The target was a GDSL-like Lipase/Acylhydrolase family protein from Actinomycetes.

Target sequence: MRRSVLSSCLSTAFAVTLLPLSAPVATAADAESSDSLEYVALGDSYASGVGTGDYIGESGDCRRSELAYPSLAAAEAGAESFAFAACAGAETADVLDGQLAPLSRSTDVVTVSVGGNDAGFVPVVTSCATGGDQACDDAVTEAENYAAEQLPGQLADTYDAIAAEAPEARVGVVGYPRLFELGACLSPLSEFERQRLNEAAETLNRAVSEQARAAGFTFLDVEDDFEGHGACGTQPWINGVSYPIGESYHPNAAGHERGMLPSVVEFLSGAQRTSSVPPSAS

Starting minibinder sequence: DSDETIIAILYLEDGEDIDVDDLEDDDLVLITLEDPDGNLRQVLKQNKDLTDEQSEALKDYIRSQQ

Modelled complex:
């Protein structure tokens, strides 16, 4: 006669222990959600990607590009939310009037590049390219005076509005690249004119950097990252005179990926580190 | 001033199929010139500032794109 007597280990640890273990599943779900980054990119044509030659059709005249550094940085950072508001031709007033809507208290990081159009970048380059060295020197001097005397207030107002709309965000102000290599070049711009335009970019970046610092923002200096890669270089990251004319003297795809992106990705990484869940104290 | 040869001409204004009748005074044109020694230079000009030869070269280029 068989007796099956070994059924008695069924009972006690099984029902009570499983309910407490359900709490770690909620913790794992919370850890998954901690990989969220909200990134908003603001600014002008240097941020939108004019010069890359490949534009997001829905962006229309803003000429936003998937090849632009904001798109590349958002993808590399794995941003959960990316709002790309930069627009070709934008001045500080256009950022204020039309680009702030994506900003919120939940925005983690912002990049902005603006001020070149306020200082008259297109008229200055046109005067240099068509008017000769004296007209260029006069136009550059006027733009440098504007950048030193009028632009700081316009940048301060713009940066204050960004800070007000995204009070928890880290804000990176992306500077303008070095535009030209000097020396022999087939160009409508003389070496003197190219040197003057590089000096104008330095003056603009100085004004932008000062106002970024005053706002408590980080200035991302990319000027020296473009050294050796300006227009008239052997491996240019800045377009020369181009069709359509608006792409002239803007970063190409390589300029965005290799000249602008590294500093921006490093900046975005700082935002991700600050949002990391601290290690448990056990 | 006519000892240079027009090597290339590029109409820089953004637009659909441009007709010669659509040219505006301030439209930008890039011209590559070659001197008798083979040296190259480039000039950027507004349409209103083109020489007669340059203006005809621009119009011929635009017609060839039709």

Every structure and binding outcome here is a prediction from a modelled interface, not a measurement.

The first design changed the binder's Lys45 to Arg. Put simply, it was predicted to stick to the target about as tightly as before. Both positively charged side chains, on the third strand, only grazed the target's Thr130. The starting design was retained.

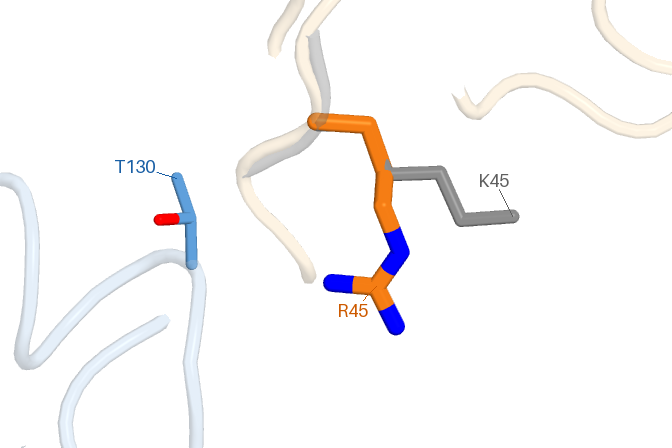
Lys45 to Arg near the target's Thr130, with the old side chain gray, the new one orange and target residues blue. Only one of the repeated predictions is pictured each time, with dashes for its possible hydrogen bonds; the discussion ignores those that don't recur across predictions.

Glu13 to Tyr with Gln42 to Met was a predicted loss for binding. In a binder loop, Tyr13 gained packing and a hydrogen bond with the target's Tyr243. On the third strand, Met42 kept glutamine's contacts with the target's Leu186, Ser187 and Pro188. However, the binder's Leu12 lost its backbone hydrogen bond to the target's Ile245, and Asp14 lost both its salt bridge to the target's Arg63 and its packing on Pro244. These losses probably outweighed the gains.

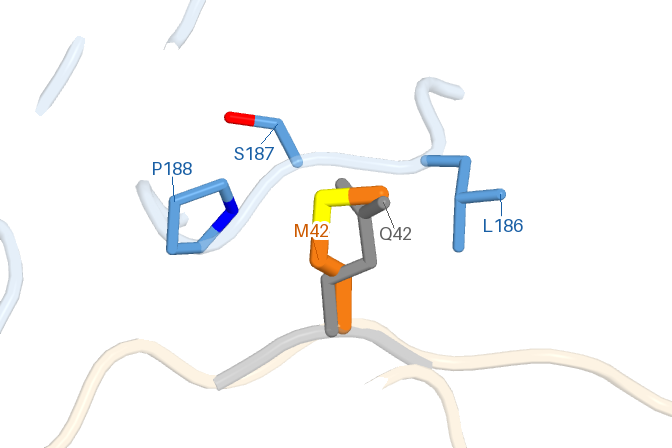
Gln42 to Met beside the target's Leu186, Ser187 and Pro188.

The computed verdict on Arg41 to His with Gln42 to Val was greatly reduced binding. On the binder's third strand, Arg41 had only brushed the target's Leu186, while Gln42 had rested against Leu186 through Pro188. The variant had no reliable placement on the target, so contacts could not explain the decline.

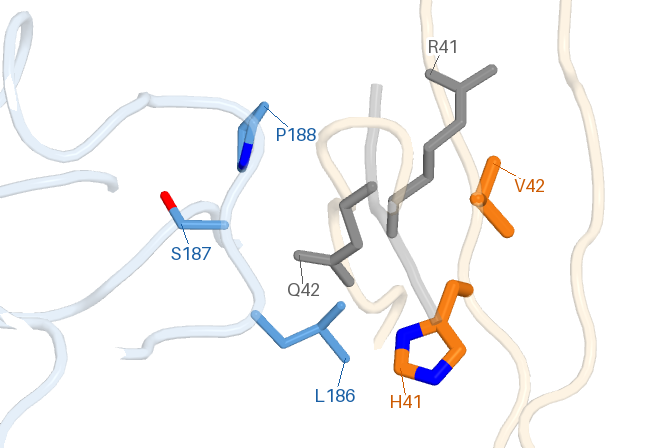
Arg41 to His and Gln42 to Val, overlaid on the earlier pose, near the target's Leu186, Ser187 and Pro188.

In the modelled complex, the Glu13 to Leu variant bound less favorably than the best design so far, still the starting one. Glutamate had lightly touched the target's Tyr243 and Ile245, whereas leucine grazed only Tyr243. Making this loop residue hydrophobic was apparently not enough to create useful packing.

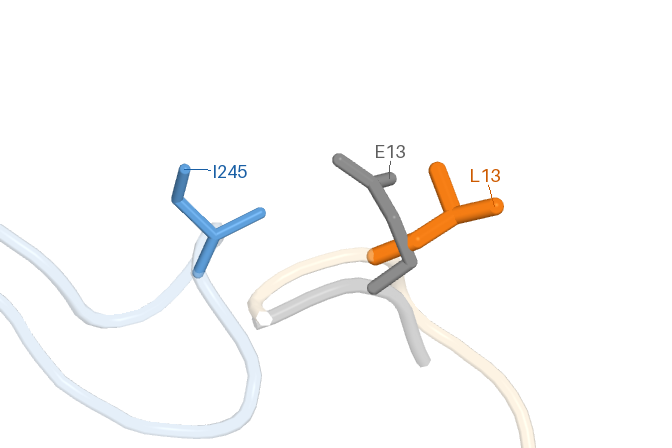
Glu13 to Leu near the target's Ile245.

Leu28 to Phe with Gln42 to Thr was predicted to leave the binder's grip about the same. On the second strand, the larger Phe28 kept leucine's contact with the target's Ile245 and added Thr126. The shorter Thr42 reached only the target's Leu186, while the binder's Leu12 and Leu40 lost their packing on the target's Val241 and Leu186, respectively. Gains and losses may have cancelled, and neither replacement was kept.

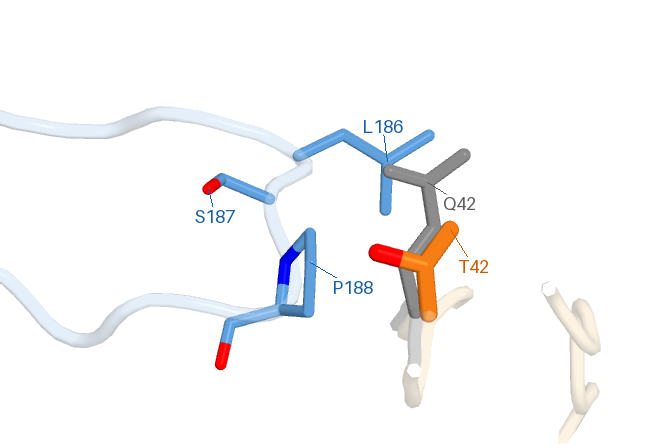
Gln42 to Thr beside the target's Leu186, Ser187 and Pro188.

Glu13 to Met was a predicted gain for binding. Methionine packed against the target's Ile245, which glutamate had merely skimmed. Its flexible, unbranched chain plausibly reached a hydrophobic surface that the branched leucine had missed. This became the best design so far, and Met13 was carried forward.

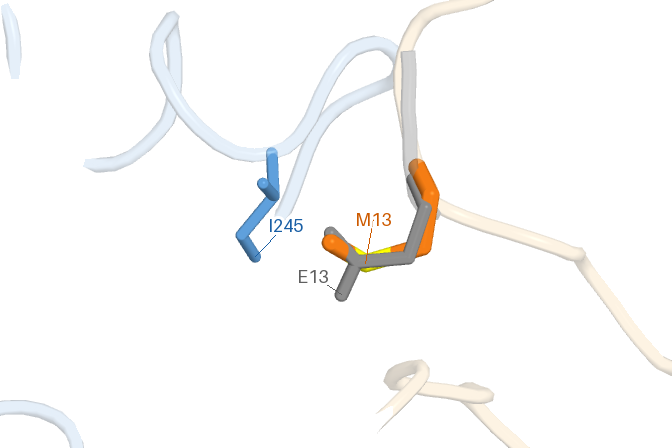
Glu13 to Met near the target's Ile245.

For Asp14 to Gln with Gln42 to Arg, the predicted verdict was reduced binding. Gln14 still lay against the target's Pro244 but, being neutral, could not form aspartate's salt bridge with Arg63. Arg42 retained the contacts with the target's Leu186 through Pro188. The missing charge pair was the likeliest cause, although the replacements were not tested separately.

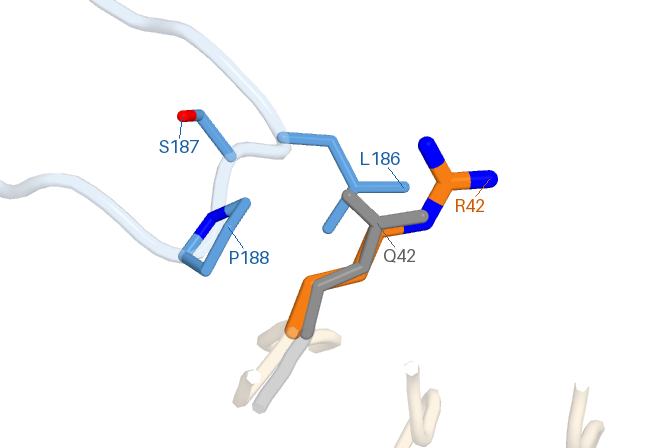
Gln42 to Arg beside the target's Leu186, Ser187 and Pro188.

The variant combining Tyr11 to Ile and Leu12 to Asp was modelled as binding less favorably than the best design so far. Position 11, on the first strand, only grazed the target's Tyr243 with either residue. Asp12 lay against the target's Tyr243, Pro244 and Ile245 and hydrogen-bonded to the Ile245 backbone, but gave up leucine's packing on Val241. The binder's Asp14 also lost the target's Arg63 and Pro244. Putting a charge against this largely nonpolar patch may have unsettled the binder's loop.

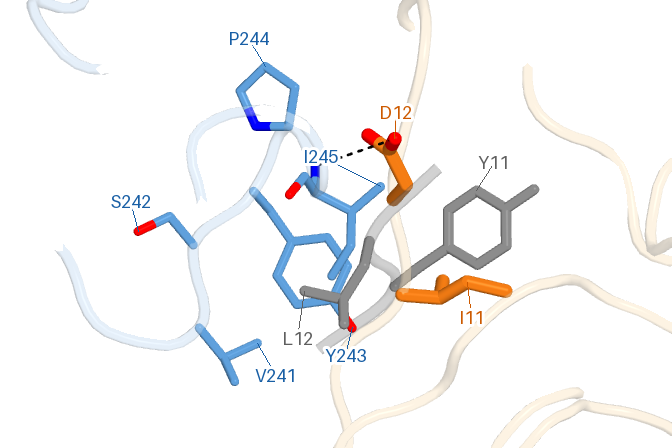
Tyr11 to Ile and Leu12 to Asp near the target's Val241, Ser242, Tyr243, Pro244 and Ile245.

Put simply, Leu30 to Trp with Gln42 to Tyr made the binder stick far less tightly in the prediction. Leu30, on the second strand, had packed on the target's Pro188 and Val241, and Gln42 also met Pro188. The bulky rings may have crowded that shared surface, but the variant's position was too uncertain to confirm this.

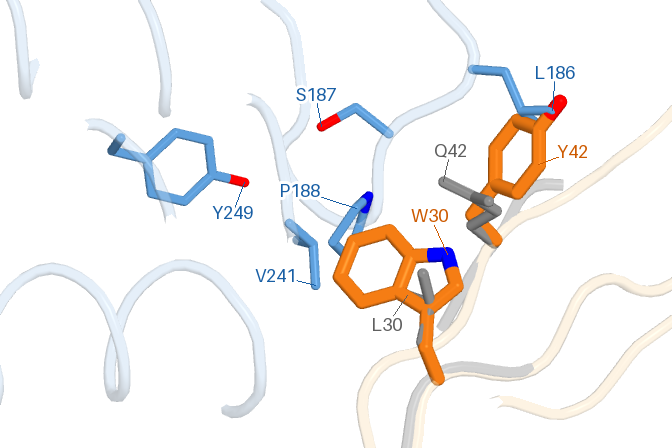
Leu30 to Trp and Gln42 to Tyr, overlaid on the earlier pose, near the target's Leu186, Ser187, Pro188, Val241 and Tyr249.

Asp14 to Trp with Leu30 to Ile was a large predicted loss for binding. No dependable arrangement of the complex emerged. Tryptophan could not supply aspartate's charge for the target's Arg63, and isoleucine's earlier branch point might have fitted poorly against the target's Pro188 and Val241. Either could have contributed.

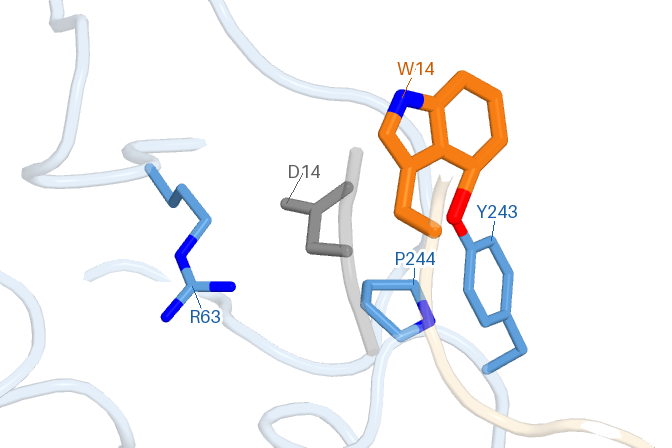
Asp14 to Trp near the target's Arg63, Tyr243 and Pro244.

The computed verdict on Leu44 to Thr was reduced binding. From the third strand, leucine had spanned the target's Ala129 and Thr130, in a helix, and Pro188, in a loop. The shorter, more polar threonine kept the helix contacts but lost Pro188, suggesting that this position needed nonpolar reach.

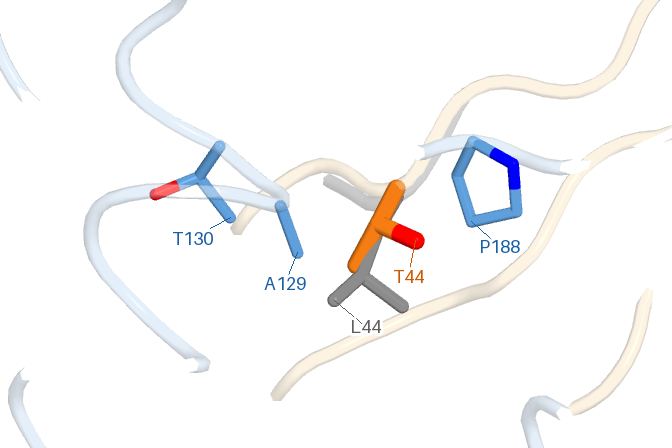
Leu44 to Thr beside the target's Ala129, Thr130 and Pro188.

In the modelled complex, the variant with Met13 to Leu and Gln42 to Met bound far less favorably than the best design so far. Leu13 traded packing on the target's Ile245 for a glancing touch on Tyr243, while Met42 kept glutamine's partners. The binder's Leu12 lost the target's Val241 and its backbone hydrogen bond to Ile245, and Asp14 lost its salt bridge. Leu13 had already fared poorly alone, so it probably explained at least part of the drop.

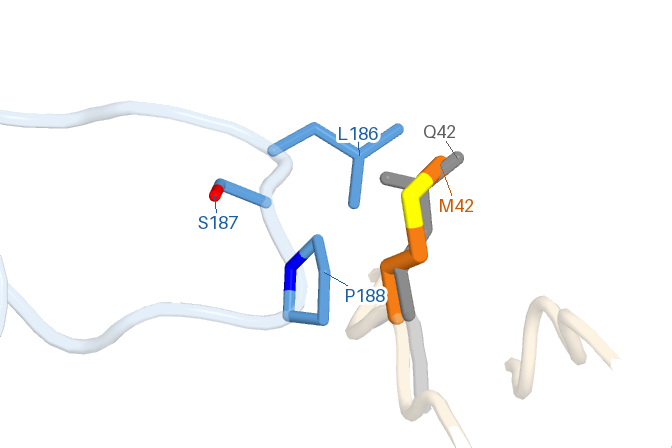
Gln42 to Met beside the target's Leu186, Ser187 and Pro188.

Asp14 to Glu with Leu44 to Met was predicted to make the binder stick more tightly. Glu14 preserved the negative charge, the salt bridge with the target's Arg63 and the packing on Pro244. Met44 kept the target's Ala129, Thr130 and Pro188 and extended to Val241. That wider hydrophobic coverage offered a plausible explanation, though the longer acid might also have helped. Both replacements joined Met13 in the best design so far.

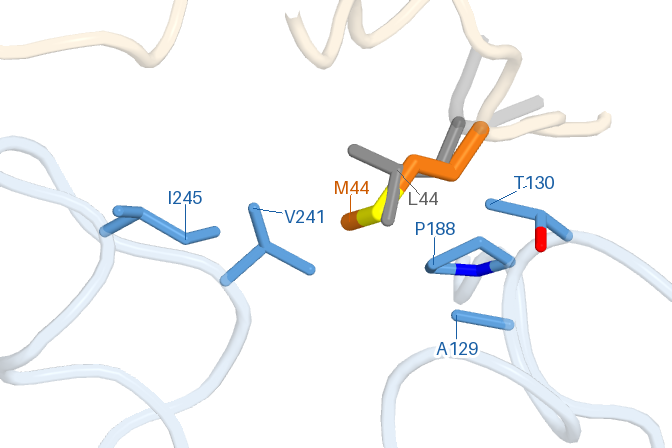
Leu44 to Met among the target's Ala129, Thr130, Pro188, Val241 and Ile245.

Leu10 to Met with Gln46 to Arg was a predicted gain for binding. Neither original residue had touched the target consistently. Met10, on the first strand, now brushed the target's Tyr243, and Arg46, on the third, brushed Thr126 and Thr130. The longer side chains may have extended the interface's rim, but such faint contacts did not fully explain the gain. Both were carried forward.

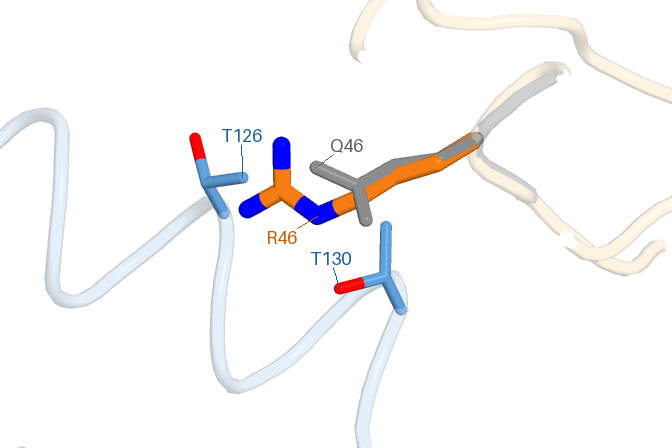
Gln46 to Arg near the target's Thr126 and Thr130.

The predicted verdict on Met10 to Tyr with Gln42 to His was reduced binding. Tyr10 lost methionine's light touch on the target's Tyr243, while His42 still packed on the target's Leu186 through Pro188. Rigid rings may have adapted less well than flexible chains, but the contacts gave little explanation.

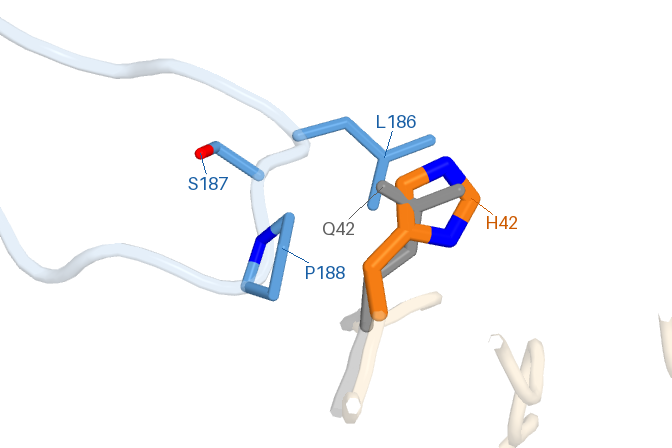
Gln42 to His beside the target's Leu186, Ser187 and Pro188.

The variant with Arg41 to His and Gln42 to Ile was modelled as binding far less favorably than the best design so far. His41 grazed the target's Leu186 as arginine had. Ile42 lost the target's Ser187, and the binder's Leu40 came away from Leu186. Branching near the backbone may have loosened the fit along this target loop, although His41 had also been present in the poorly performing Val42 design and could have shared responsibility.

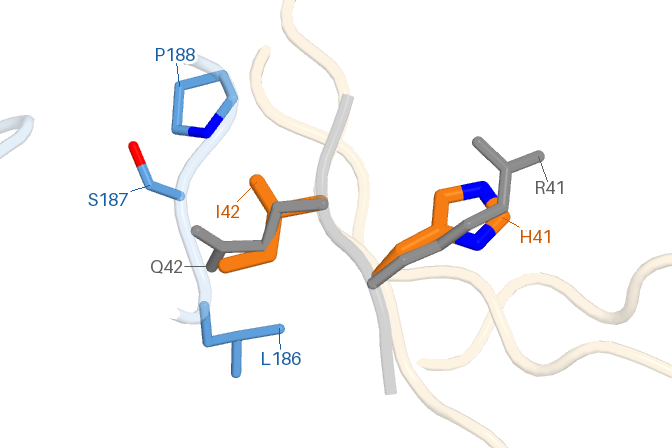
Arg41 to His and Gln42 to Ile near the target's Leu186, Ser187 and Pro188.

Put simply, Tyr11 to Phe with Met44 to Gly was predicted to make the binder stick much less tightly. Phe11 skimmed the target's Tyr243 just as tyrosine had. Met44 had by then packed on the target's Ile245 as well as Ala129, Thr130, Pro188 and Val241. Glycine, lacking a side chain, exchanged all of this for a backbone hydrogen bond with Ala129. The lost packing was the probable cause, consistent with the earlier Thr44 result.

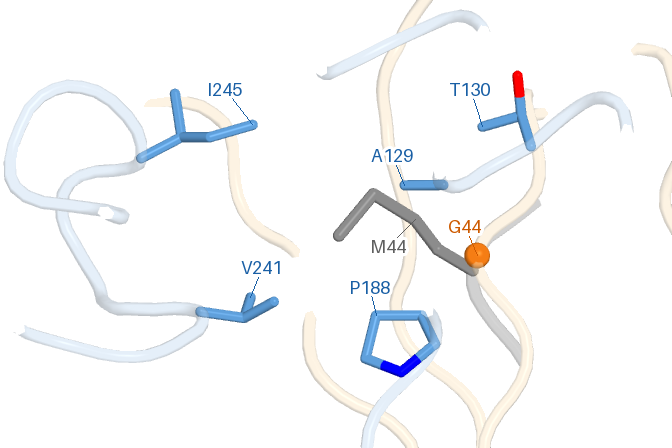
Met44 to Gly among the target's Ala129, Thr130, Pro188, Val241 and Ile245.

The best design overall combined Leu10 to Met, Glu13 to Met, Asp14 to Glu, Leu44 to Met and Gln46 to Arg. It was predicted to bind far better than the start, with a confidently modelled interface.

Final sequence: DSDETIIAIMYLMEGEDIDVDDLEDDDLVLITLEDPDGNLRQVMKRNKDLTDEQSEALKDYIRSQQ

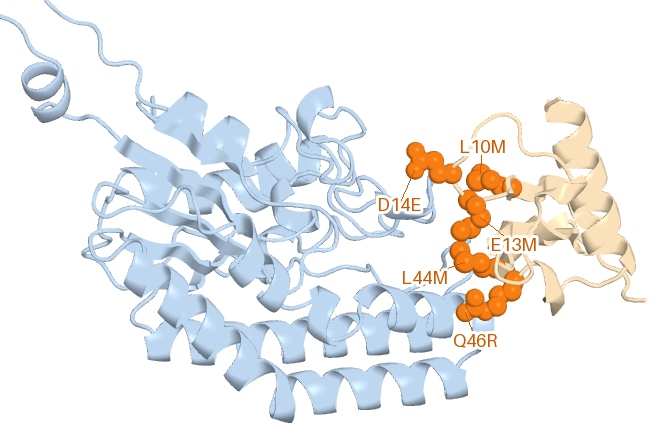
The whole final complex, with the target pale blue, the binder pale orange and side chains that differ from the start shown as orange spheres.

The predictions favored nonpolar binder side chains across a mostly hydrophobic target surface. Leu12 covered the target's Val241 and Ile245 and kept a backbone hydrogen bond to Ile245, Leu28 met Thr126 and Ile245, Leu30 met Pro188 and Val241, and Leu40 met Leu186. Long, flexible methionine suited binder position 44, between the target's helix and loops, and position 13, beside the target's Ile245. An acid at binder position 14 paired with the target's Arg63, and Met10 with Arg46 was favored at the rim. Gln42, along the target's Leu186 through Pro188, appeared worth keeping: no design replacing it improved, although it was never changed alone.

The predictions argued against leucine at binder position 13 and short side chains at 44. With less certainty, since these came from paired replacements, they also disfavored a charge at 12, loss of the acid at 14, histidine at 41, and bulky rings at 30 and 42 together.